The target is a nuclear transport factor 2 family protein from Marinicella: MHTTDVAQKYFDLSNQAELATIADLIHPQATYSSDNTGLYYGRKSIMQMMQQFFALHQSLHWHIDSLKQLSDHIVEIEFTCKYITADDQGSRQGIERIVAVDGQIRHIEVQAINS

The starting antibody Fv, with heavy (HC) and light (LC) chains each numbered sequentially: VH: QVQLVQSGAEVKKPGSSVKVSCKASGYTSNRYAIHWVRQAPGQGLEWIGYIHLRDGETEYNQKFKDKATITADESTNTAYMELSSLRSEDTAVYYCARTDIGDAYWGQGTLVTVSS VL: DIQMTQSPSTLSASVGDRVTITCSASSSIISIHWYQQKPGKAPKLLIYTTSNLQSGVPARFSGSGSGTEFTLTISSLQPDDFATYYCHQLASILWTFGQGTKVEVK

Structure prediction before any mutation:
């Protein structure tokens, strides 16, 4: 599975809130860095953070505005995320970089922009 | 066409152990976690735990942590669940299952009967 | 851990009735799945991600909800719909099922 296919699958699964299936794409020793949620090591830790993040929302949807392969293993995604919580709704933009090898995610970096 | 095929029914005496198998076939069958689920007679579904076939990572429901041991053989795409120190209340149908977007795949179930 | 509580545990209904089953989560979750199970058979996926019908599932089935409250509705019960229904939480890597709702002939 090419790195761009892994990134697309990851966003598709995120938009369907299929967190258990996202775990299947993530390497056991992967790392995750986000301006919004912090730094995480390991699939279990990353998935716990994602479960908690999704649970804060009534609705989440990421639109891919651009998808660019930076190298053989690195994809950069510009996205707009539309969200609804119990108290708020809106959208935020960001940049996500996904590092994947042999069809598994090794690192995810999320950088907020225009916030 | 993902399929999960389980080993056949078992009758066991209290205090013994049993090992149930779940062979996964079809595209991408080794990339997904295999979950084990118990259903005692007339009762609901209880999650036991999972294993990722590709890397062997497991996690367990705390209720079953000292009862069940989940293992895998990636070369045959087969997950195993061993139940130890069997008691009559371990009598149940045991399922293996996995999910993907818009899909759920369940084995046919394995009846384990524990009787003296 | 997130606990799922279904209501009612048993429901008596007639063909043609509108049936509503609820599932309450102990803390907020974004989505659930619904399964149908008949005696001696493995569970069958009906609804994934709260409201999406699995391929081949009749349009009389629908799902809705958010936060801690989710529902499965059968708009006009058919003979094939007498079964037990389970909600399933998998928004985390740890699975949790509701205790089940048996829909039986009135």
């Amino acid at each position: 599975m090419h790195t761009t296919d892994v990134a697309q699958k990851y966003f598709d699964l995120s938009n369907q809130a299929e967190l258990a299936t996202i775990a299947d794409l993530i390497h056991p020793q992967a790392t995750y860095s986000s301006d919004n949620t912090g730094l995480y090591y390991g699939r279990k830790s990353i998935m716990q953070m994602m479960q908690q993040f999704f649970a804060l929302h009534q609705s989440l949807h990421w639109h891919i505005d651009s998808l660019k392969q930076l190298s053989d293993h690195i994809v950069e995604i510009e996205f707009t995320c539309k969200y609804i919580t119990a108290d708020d709704q809106g959208s935020r933009q960001g940049i996500e970089r996904i590092v994947a090898v042999d069809g598994q995610i090794r690192h995810i970096e999320v950088q907020a922009i225009n916030s | 066409q993902v399929q999960l095929v389980q080993s056949g029914a078992e009758v066991k005496k209290p205090g013994s152990s049993v090992k149930v198998s779940c062979k996964a076939s079809g595209y991408t069958s080794n990339r997904y976690a295999i979950h084990w689920v118990r259903q005692a007679p007339g009762q609901g579904l209880e999650w036991i735990g999972y294993i990722h076939l590709r890397d062997g990572e497991t996690e367990y429901n705390q209720k079953f942590k000292d009862k069940a041991t989940i293992t895998a053989d990636e070369s045959t795409n087969t997950a195993y669940m061993e139940l130890s120190s069997l008691r009559s209340e371990d009598t149940a149908v045991y399922y293996c299952a996995r999910t993907d977007i818009g899909d759920a795949y369940w084995g046919q179930g394995t009846l384990v009967t524990v009787s003296s | 851990d997130i606990q799922m509580t279904q209501s009612p545990s048993t429901l008596s209904a007639s063909v043609g009735d509108r049936v509503t089953i609820t599932c309450s989560a102990s803390s907020s979750i974004i989505s659930i799945h619904w399964y149908q199970q008949k005696p001696g058979k493995a569970p069958k996926l009906l609804i994934y991600t709260t409201s999406n019908l699995q391929s081949g599932v009749p349009a009389r089935f629908s799902g809705s909800g958010s936060g801690t409250e989710f529902t499965l509705t059968i708009s006009s019960l058919q003979p094939d719909d007498f079964a037990t229904y389970y909600c399933h939480q998998l928004a985390s890597i740890l699975w949790t099922f509701g205790q089940g709702t048996k829909v039986e002939v009135k």

All structures and effects described here are computed predictions of the binding interface, not measurements.

The first candidate is HC R31Y, in CDR-H1, where the arginine only grazes the target's M1 and D24. The variant's predicted affinity is lower than that of the starting design. The tyrosine cannot be placed reliably, so the contacts offer no explanation.

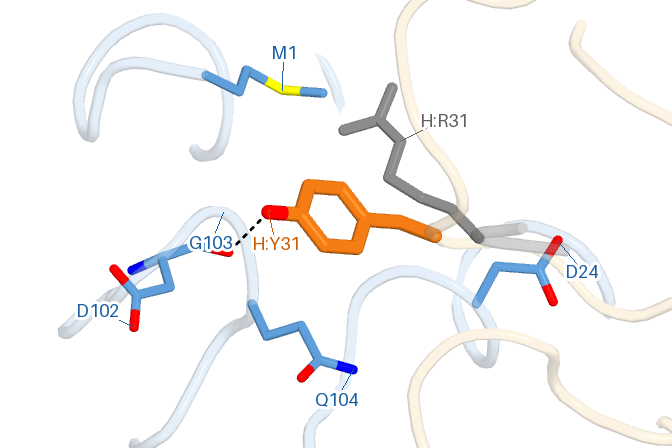
HC R31Y near the target's M1, D24 and D102 to Q104, with the old side chain gray, the new one orange and target residues blue. Here and below, any dashes link polar atoms that lie close in one sampled model; the text follows the consensus of the predictions, so the two can differ.

HC Y32K replaces the neighboring tyrosine, which rests against D24 on a target helix. If tested, it should come out behind the starting design. The lysine's position is uncertain, though giving up a broad packing surface is a plausible cost.

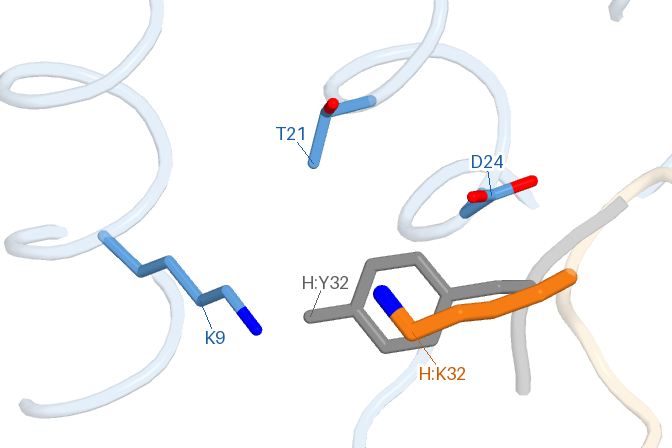
HC Y32K with the target's K9, T21 and D24.

In CDR-H2, HC R54Q changes an arginine that hydrogen bonds to the backbone of the target's D102 and lies against Q104. Predicted affinity improves, making this the running best. The glutamine hydrogen bonds to Q104, suggesting that a neutral amide suits this spot.

Other contacts shift and may contribute. HC R31 meets D102, HC I101 meets Q16, and LC S31 replaces LC T49 in bonding to the Q16 backbone. Hydrogen bonds from HC H52 to D24 and from LC S28 to the A55 backbone disappear.

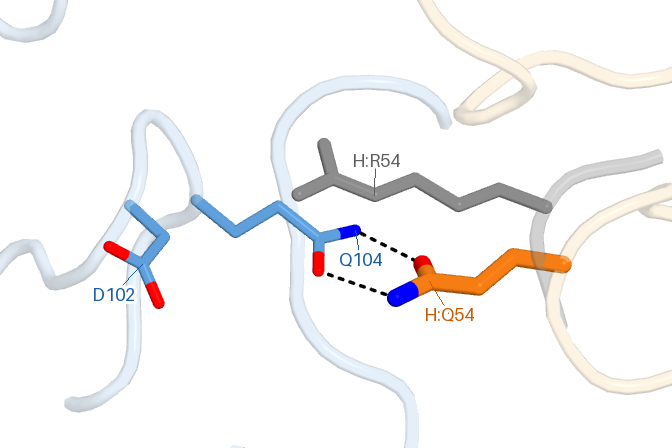
HC R54Q with the target's D102 and Q104.

HC Y32R returns to the CDR-H1 tyrosine, now only lightly touching the target's D24. This variant is predicted to bind more weakly than the running best. The arginine packs against D24 but brings its positive charge close to the target's K9. Repulsion there could explain why neither basic residue suits this position.

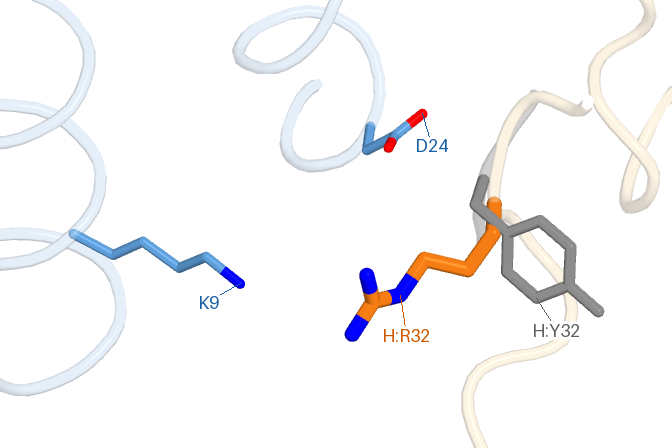
HC Y32R with the target's K9 and D24.

HC E57Y replaces a CDR-H2 glutamate that forms a salt bridge with the target's R43 and leans on K44. In a test, it should fall far behind the running best. No dependable placement emerges for the tyrosine, but removing an acid beside two basic residues is the likely problem.

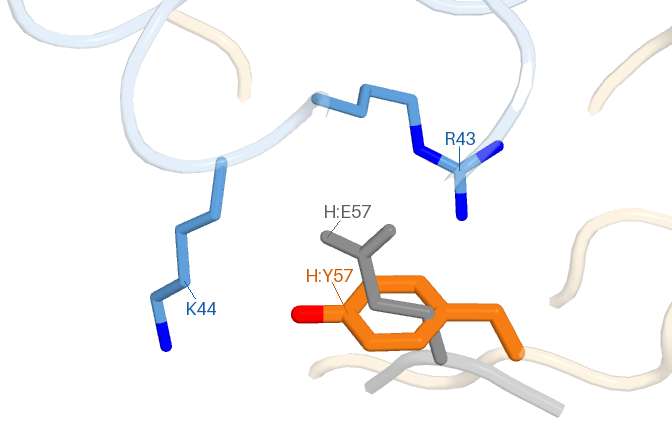
HC E57Y with the target's R43 and K44.

In CDR-L1, LC I30R changes an isoleucine nestled against the target's A17, F54 and L60. Its expected affinity is improved, and it joins HC R54Q in the running best. The arginine packs against Q16 and L60 and hydrogen bonds to the L60 backbone. Its long stem probably preserves packing while its tip adds a bond that isoleucine's side chain cannot make.

Nearby, LC S31 and LC H33 gain hydrogen bonds to the target's E18. HC Q54 reaches P28, while HC R31, H52 and T58 lose their respective contacts with D102, A23 and K44.

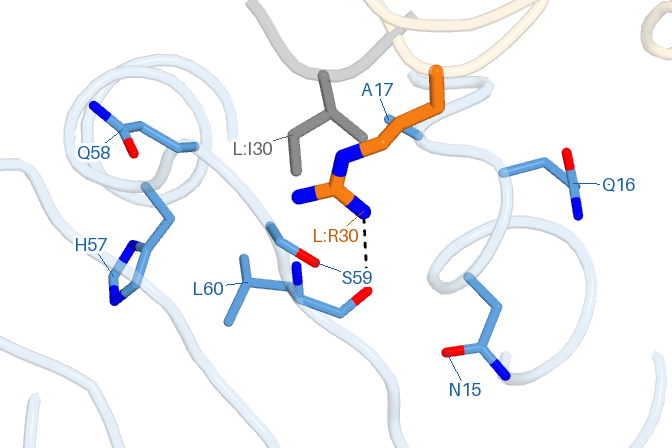
LC I30R with the target's N15 to A17 and H57 to L60.

LC A91L enlarges a CDR-L3 alanine that just brushes the target's A17 and L19. The variant's computed affinity is far lower than that of the running best. Leucine packs against both residues, but LC L90 loses its backbone hydrogen bond with L19 and its packing on A20, and LC R30 leaves Q16. The branched side chain may push the loop out of position, costing more than it adds.

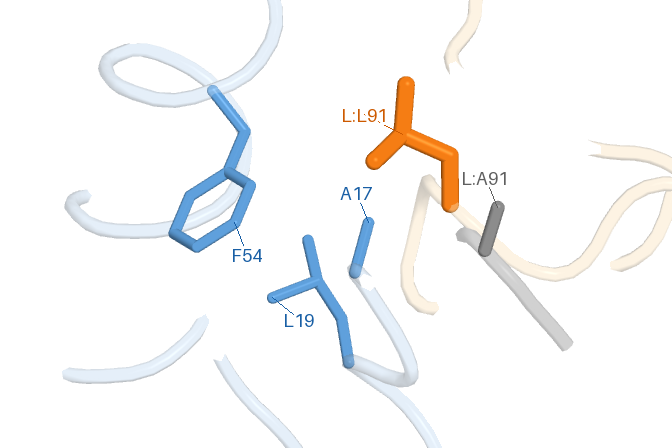
LC A91L with the target's A17, L19 and F54.

HC E59Q swaps acid for amide at a CDR-H2 glutamate that pairs with the target's K44. If tested, it should trail the running best. The glutamine finds no lasting contact with the target. Because the two side chains are almost the same size, the negative charge seems to be what matters.

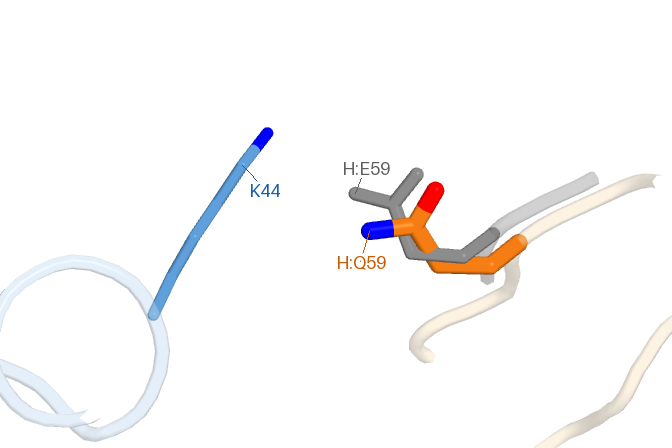
HC E59Q with the target's K44.

LC S31D changes a CDR-L1 serine that hydrogen bonds to the target's E18 and the backbone of Q16. Predicted affinity is severely compromised. The aspartate hardly reaches Q16, and two other contacts go: LC R30 with Q16, and the backbone bond between LC L90 and A20. Unlike serine, a charged aspartate cannot donate a side-chain hydrogen bond, and it probably repels E18.

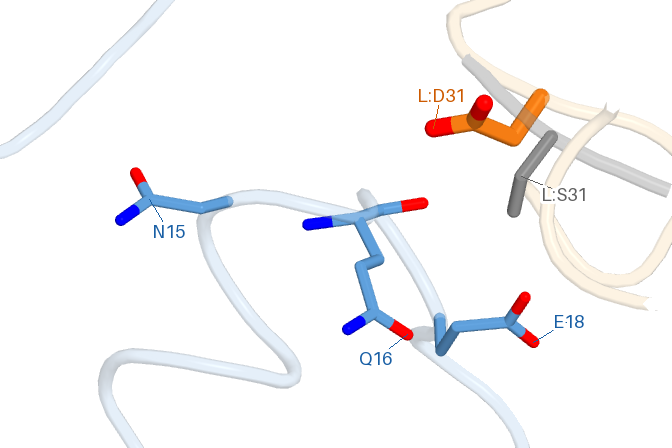
LC S31D with the target's N15, Q16 and E18.

HC T58W puts a large aromatic side chain in CDR-H2, where the threonine makes only glancing contact with the target's K44. The variant's predicted affinity is lower than that of the running best. Tryptophan's contact with K44 is just as faint, so the extra bulk adds no packing, and the contacts leave the decline unexplained.

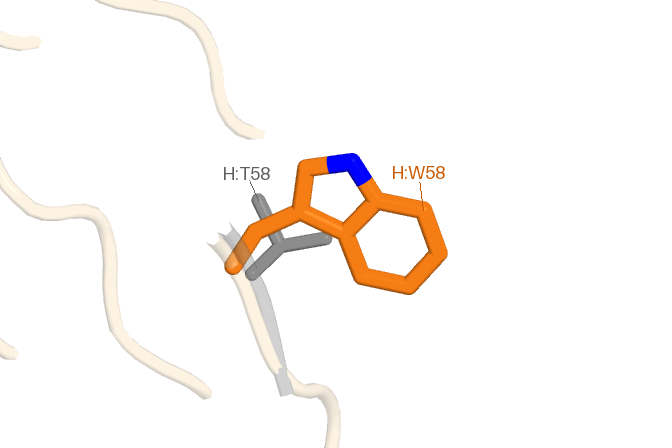
HC T58W, with no target residue close enough to be drawn.

HC E57H revisits the glutamate that forms a salt bridge with the target's R43. It should come out well behind the running best if tested. Histidine scarcely touches R43, and the salt bridge between HC E59 and K44 also disappears. Together with the tyrosine result, this suggests that the target's basic patch needs an acid here.

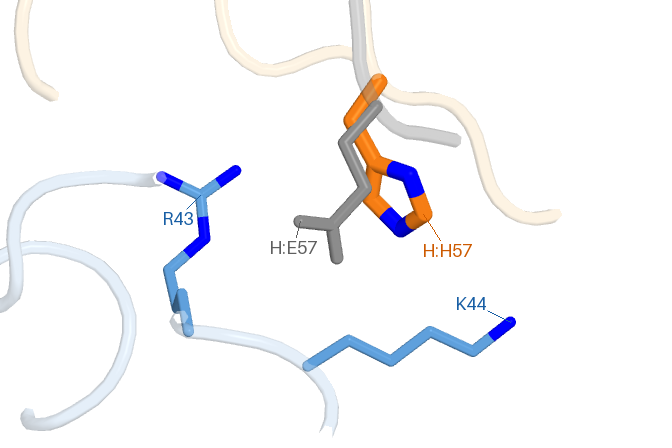
HC E57H with the target's R43 and K44.

HC H52Y changes a CDR-H2 histidine that rests on the target's R43. Affinity is predicted to improve, and the change is carried into the running best. Tyrosine keeps the R43 contact, packs against A23 and D24, and hydrogen bonds to D24. Its larger ring and hydroxyl appear to span the two target helices better than histidine does. HC R31 also regains D102, and HC T58 recovers its backbone hydrogen bond to K44.

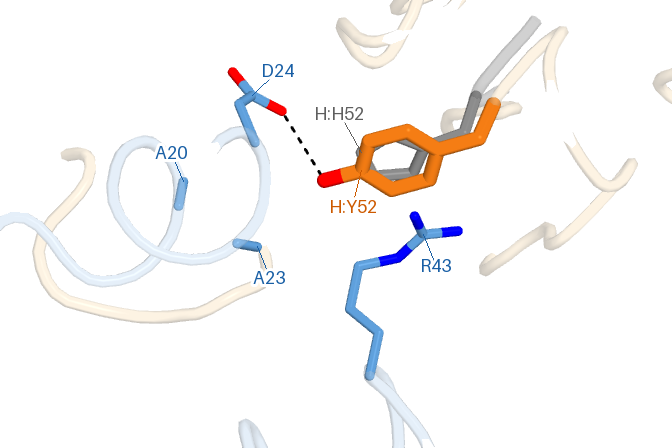
HC H52Y with the target's A20, A23, D24 and R43.

LC A91Q offers a polar side chain in place of the alanine that skims the target's A17 and L19. The variant's predicted affinity is similar to that of the running best, so alanine stays. Glutamine packs against A17, while HC R31 loses D102. The LC L90 contacts survive, suggesting that leucine's trouble lay in its shape or chemistry more than in size alone.

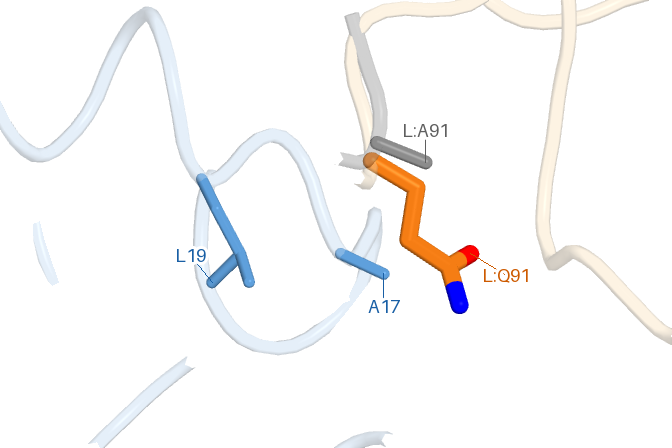
LC A91Q with the target's A17 and L19.

HC R31P replaces an arginine that now hydrogen bonds to the backbone of the target's D102 and packs against D102 and Q104. If tested, it should finish far behind the running best. Proline keeps only the Q104 contact.

HC N30 gains contacts with K9 and L25, and LC T49 bonds to E18, but HC Y32, HC Q54 and LC R30 lose their packing on D24, P28 and Q16, respectively. Proline probably both removes a useful donor and reshapes CDR-H1.

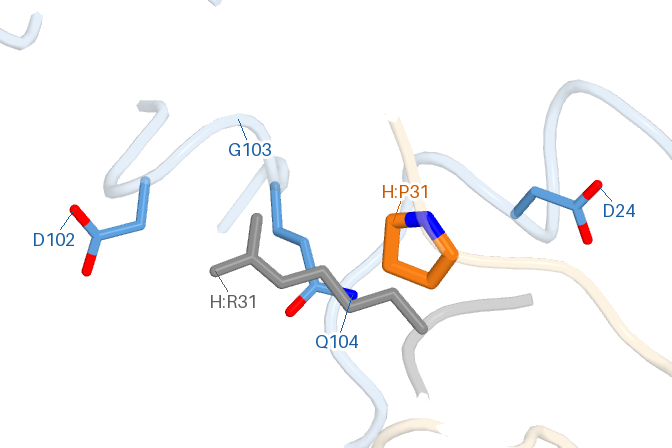
HC R31P with the target's D24 and D102 to Q104.

In CDR-L3, LC L90F changes a leucine that packs against the target's A20 and makes backbone-to-backbone hydrogen bonds with L19 and A20. Its expected affinity is compromised. Phenylalanine lies against E18 instead, and both bonds are gone. The ring probably keeps the two backbones apart, which shows how a side chain can govern bonds it does not make itself.

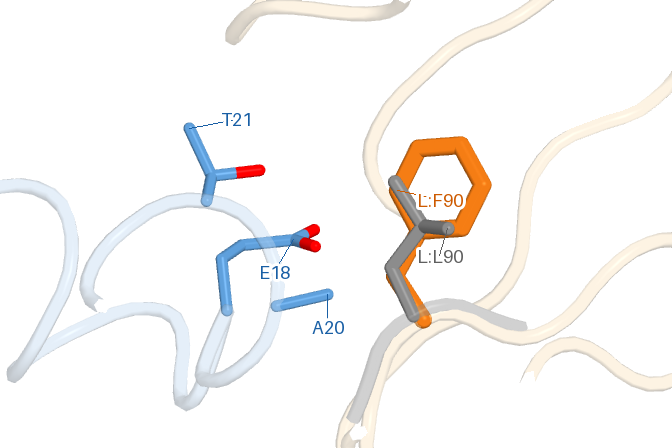
LC L90F with the target's E18, A20 and T21.

LC S31R places a positive charge where the serine hydrogen bonds to the target's E18. The variant's modelled affinity is lower than that of the running best. Despite the complementary charge, arginine forms no salt bridge with E18. It settles against Q16, and LC T49 loses its own contact there. With both charged replacements faring worse, the site seems to prefer a small, neutral donor.

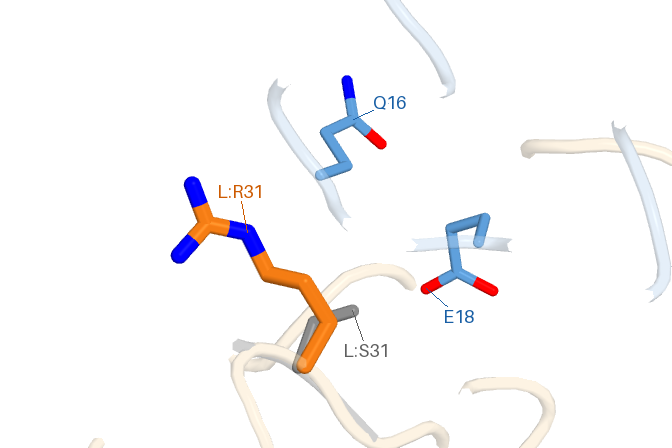
LC S31R with the target's Q16 and E18.

LC R30W replaces the arginine that now hydrogen bonds to the backbone of the target's N15 and L60 and packs against Q16, A17 and L60. A test should place it behind the running best. Tryptophan packs against A17, F54, S59 and L60 and bonds to the F54 backbone. However, both arginine bonds are lost, as is the backbone bond between LC L90 and L19. As with the original isoleucine, hydrophobic packing appears to be worth less here than arginine's polar reach.

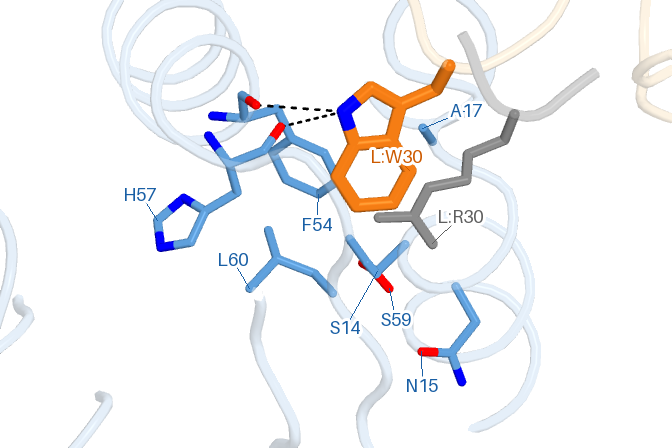
LC R30W with the target's N15, A17, F54, S59 and L60.

HC Q54H changes the glutamine that rests against the target's P28 and hydrogen bonds to Q104. Predicted affinity is sharply compromised. Histidine only grazes Q104, HC A33 loses its backbone hydrogen bond to D24, and LC R30 and LC T49 stop packing against Q16. New contacts from LC T49 to E18 and LC S92 to Q51 evidently do not compensate. Glutamine may offer a fit that neither the stiffer ring nor the longer arginine matches.

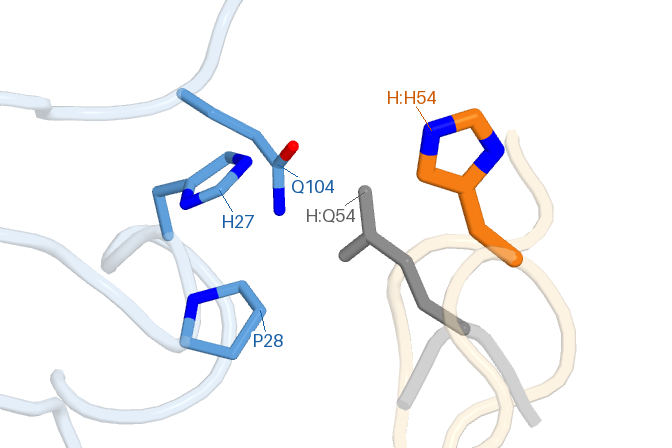
HC Q54H with the target's H27, P28 and Q104.

The best design overall combines HC R54Q, HC H52Y and LC I30R. It is predicted to bind far better than the starting design, with moderate confidence in the modelled interface.

Its sequence is: VH: QVQLVQSGAEVKKPGSSVKVSCKASGYTSNRYAIHWVRQAPGQGLEWIGYIYLQDGETEYNQKFKDKATITADESTNTAYMELSSLRSEDTAVYYCARTDIGDAYWGQGTLVTVSS VL: DIQMTQSPSTLSASVGDRVTITCSASSSIRSIHWYQQKPGKAPKLLIYTTSNLQSGVPARFSGSGSGTEFTLTISSLQPDDFATYYCHQLASILWTFGQGTKVEVK

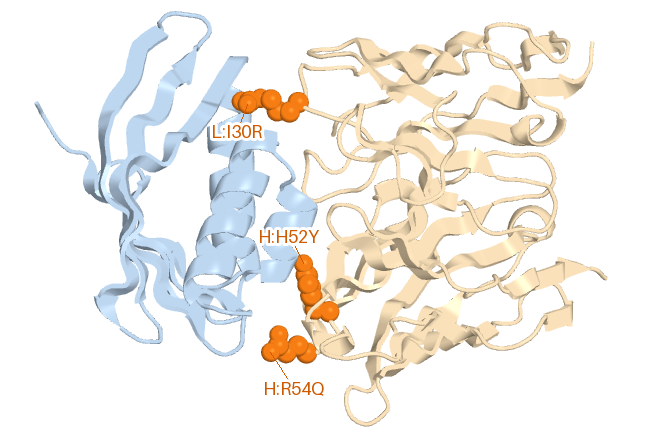
The whole final complex, with the target pale blue, the binder pale orange and the side chains that differ from the start as orange spheres.

On the heavy chain, the predictions favor acids facing the target's R43 and K44, especially HC E57 and also HC E59. The HC D55 salt bridge with R43 and the HC D100 salt bridge with K9 are also present, though untested by substitution. Around the target's D24, the preference is for tyrosines at HC 32 and 52. Near D102 and Q104, it is for arginine at HC 31 and a neutral amide at HC 54.

On the light chain, the predictions favor hydrogen bonds along the target's N15 to A20 stretch. These come from a long arginine at LC 30, which also reaches L60, a small serine at LC 31 beside E18, and a leucine at LC 90 that lets the backbones pair. Alanine or glutamine serves at LC 91.

The predictions argue against neutralizing the CDR-H2 glutamates, placing positive charge at HC 32 near the target's K9, or putting either charge at LC 31. They also disfavor proline or tyrosine at HC 31, histidine at HC 54 and tryptophan at HC 58. Larger hydrophobic side chains at LC 30, 90 and 91 fare worse too, probably because their packing comes at the expense of backbone hydrogen bonds.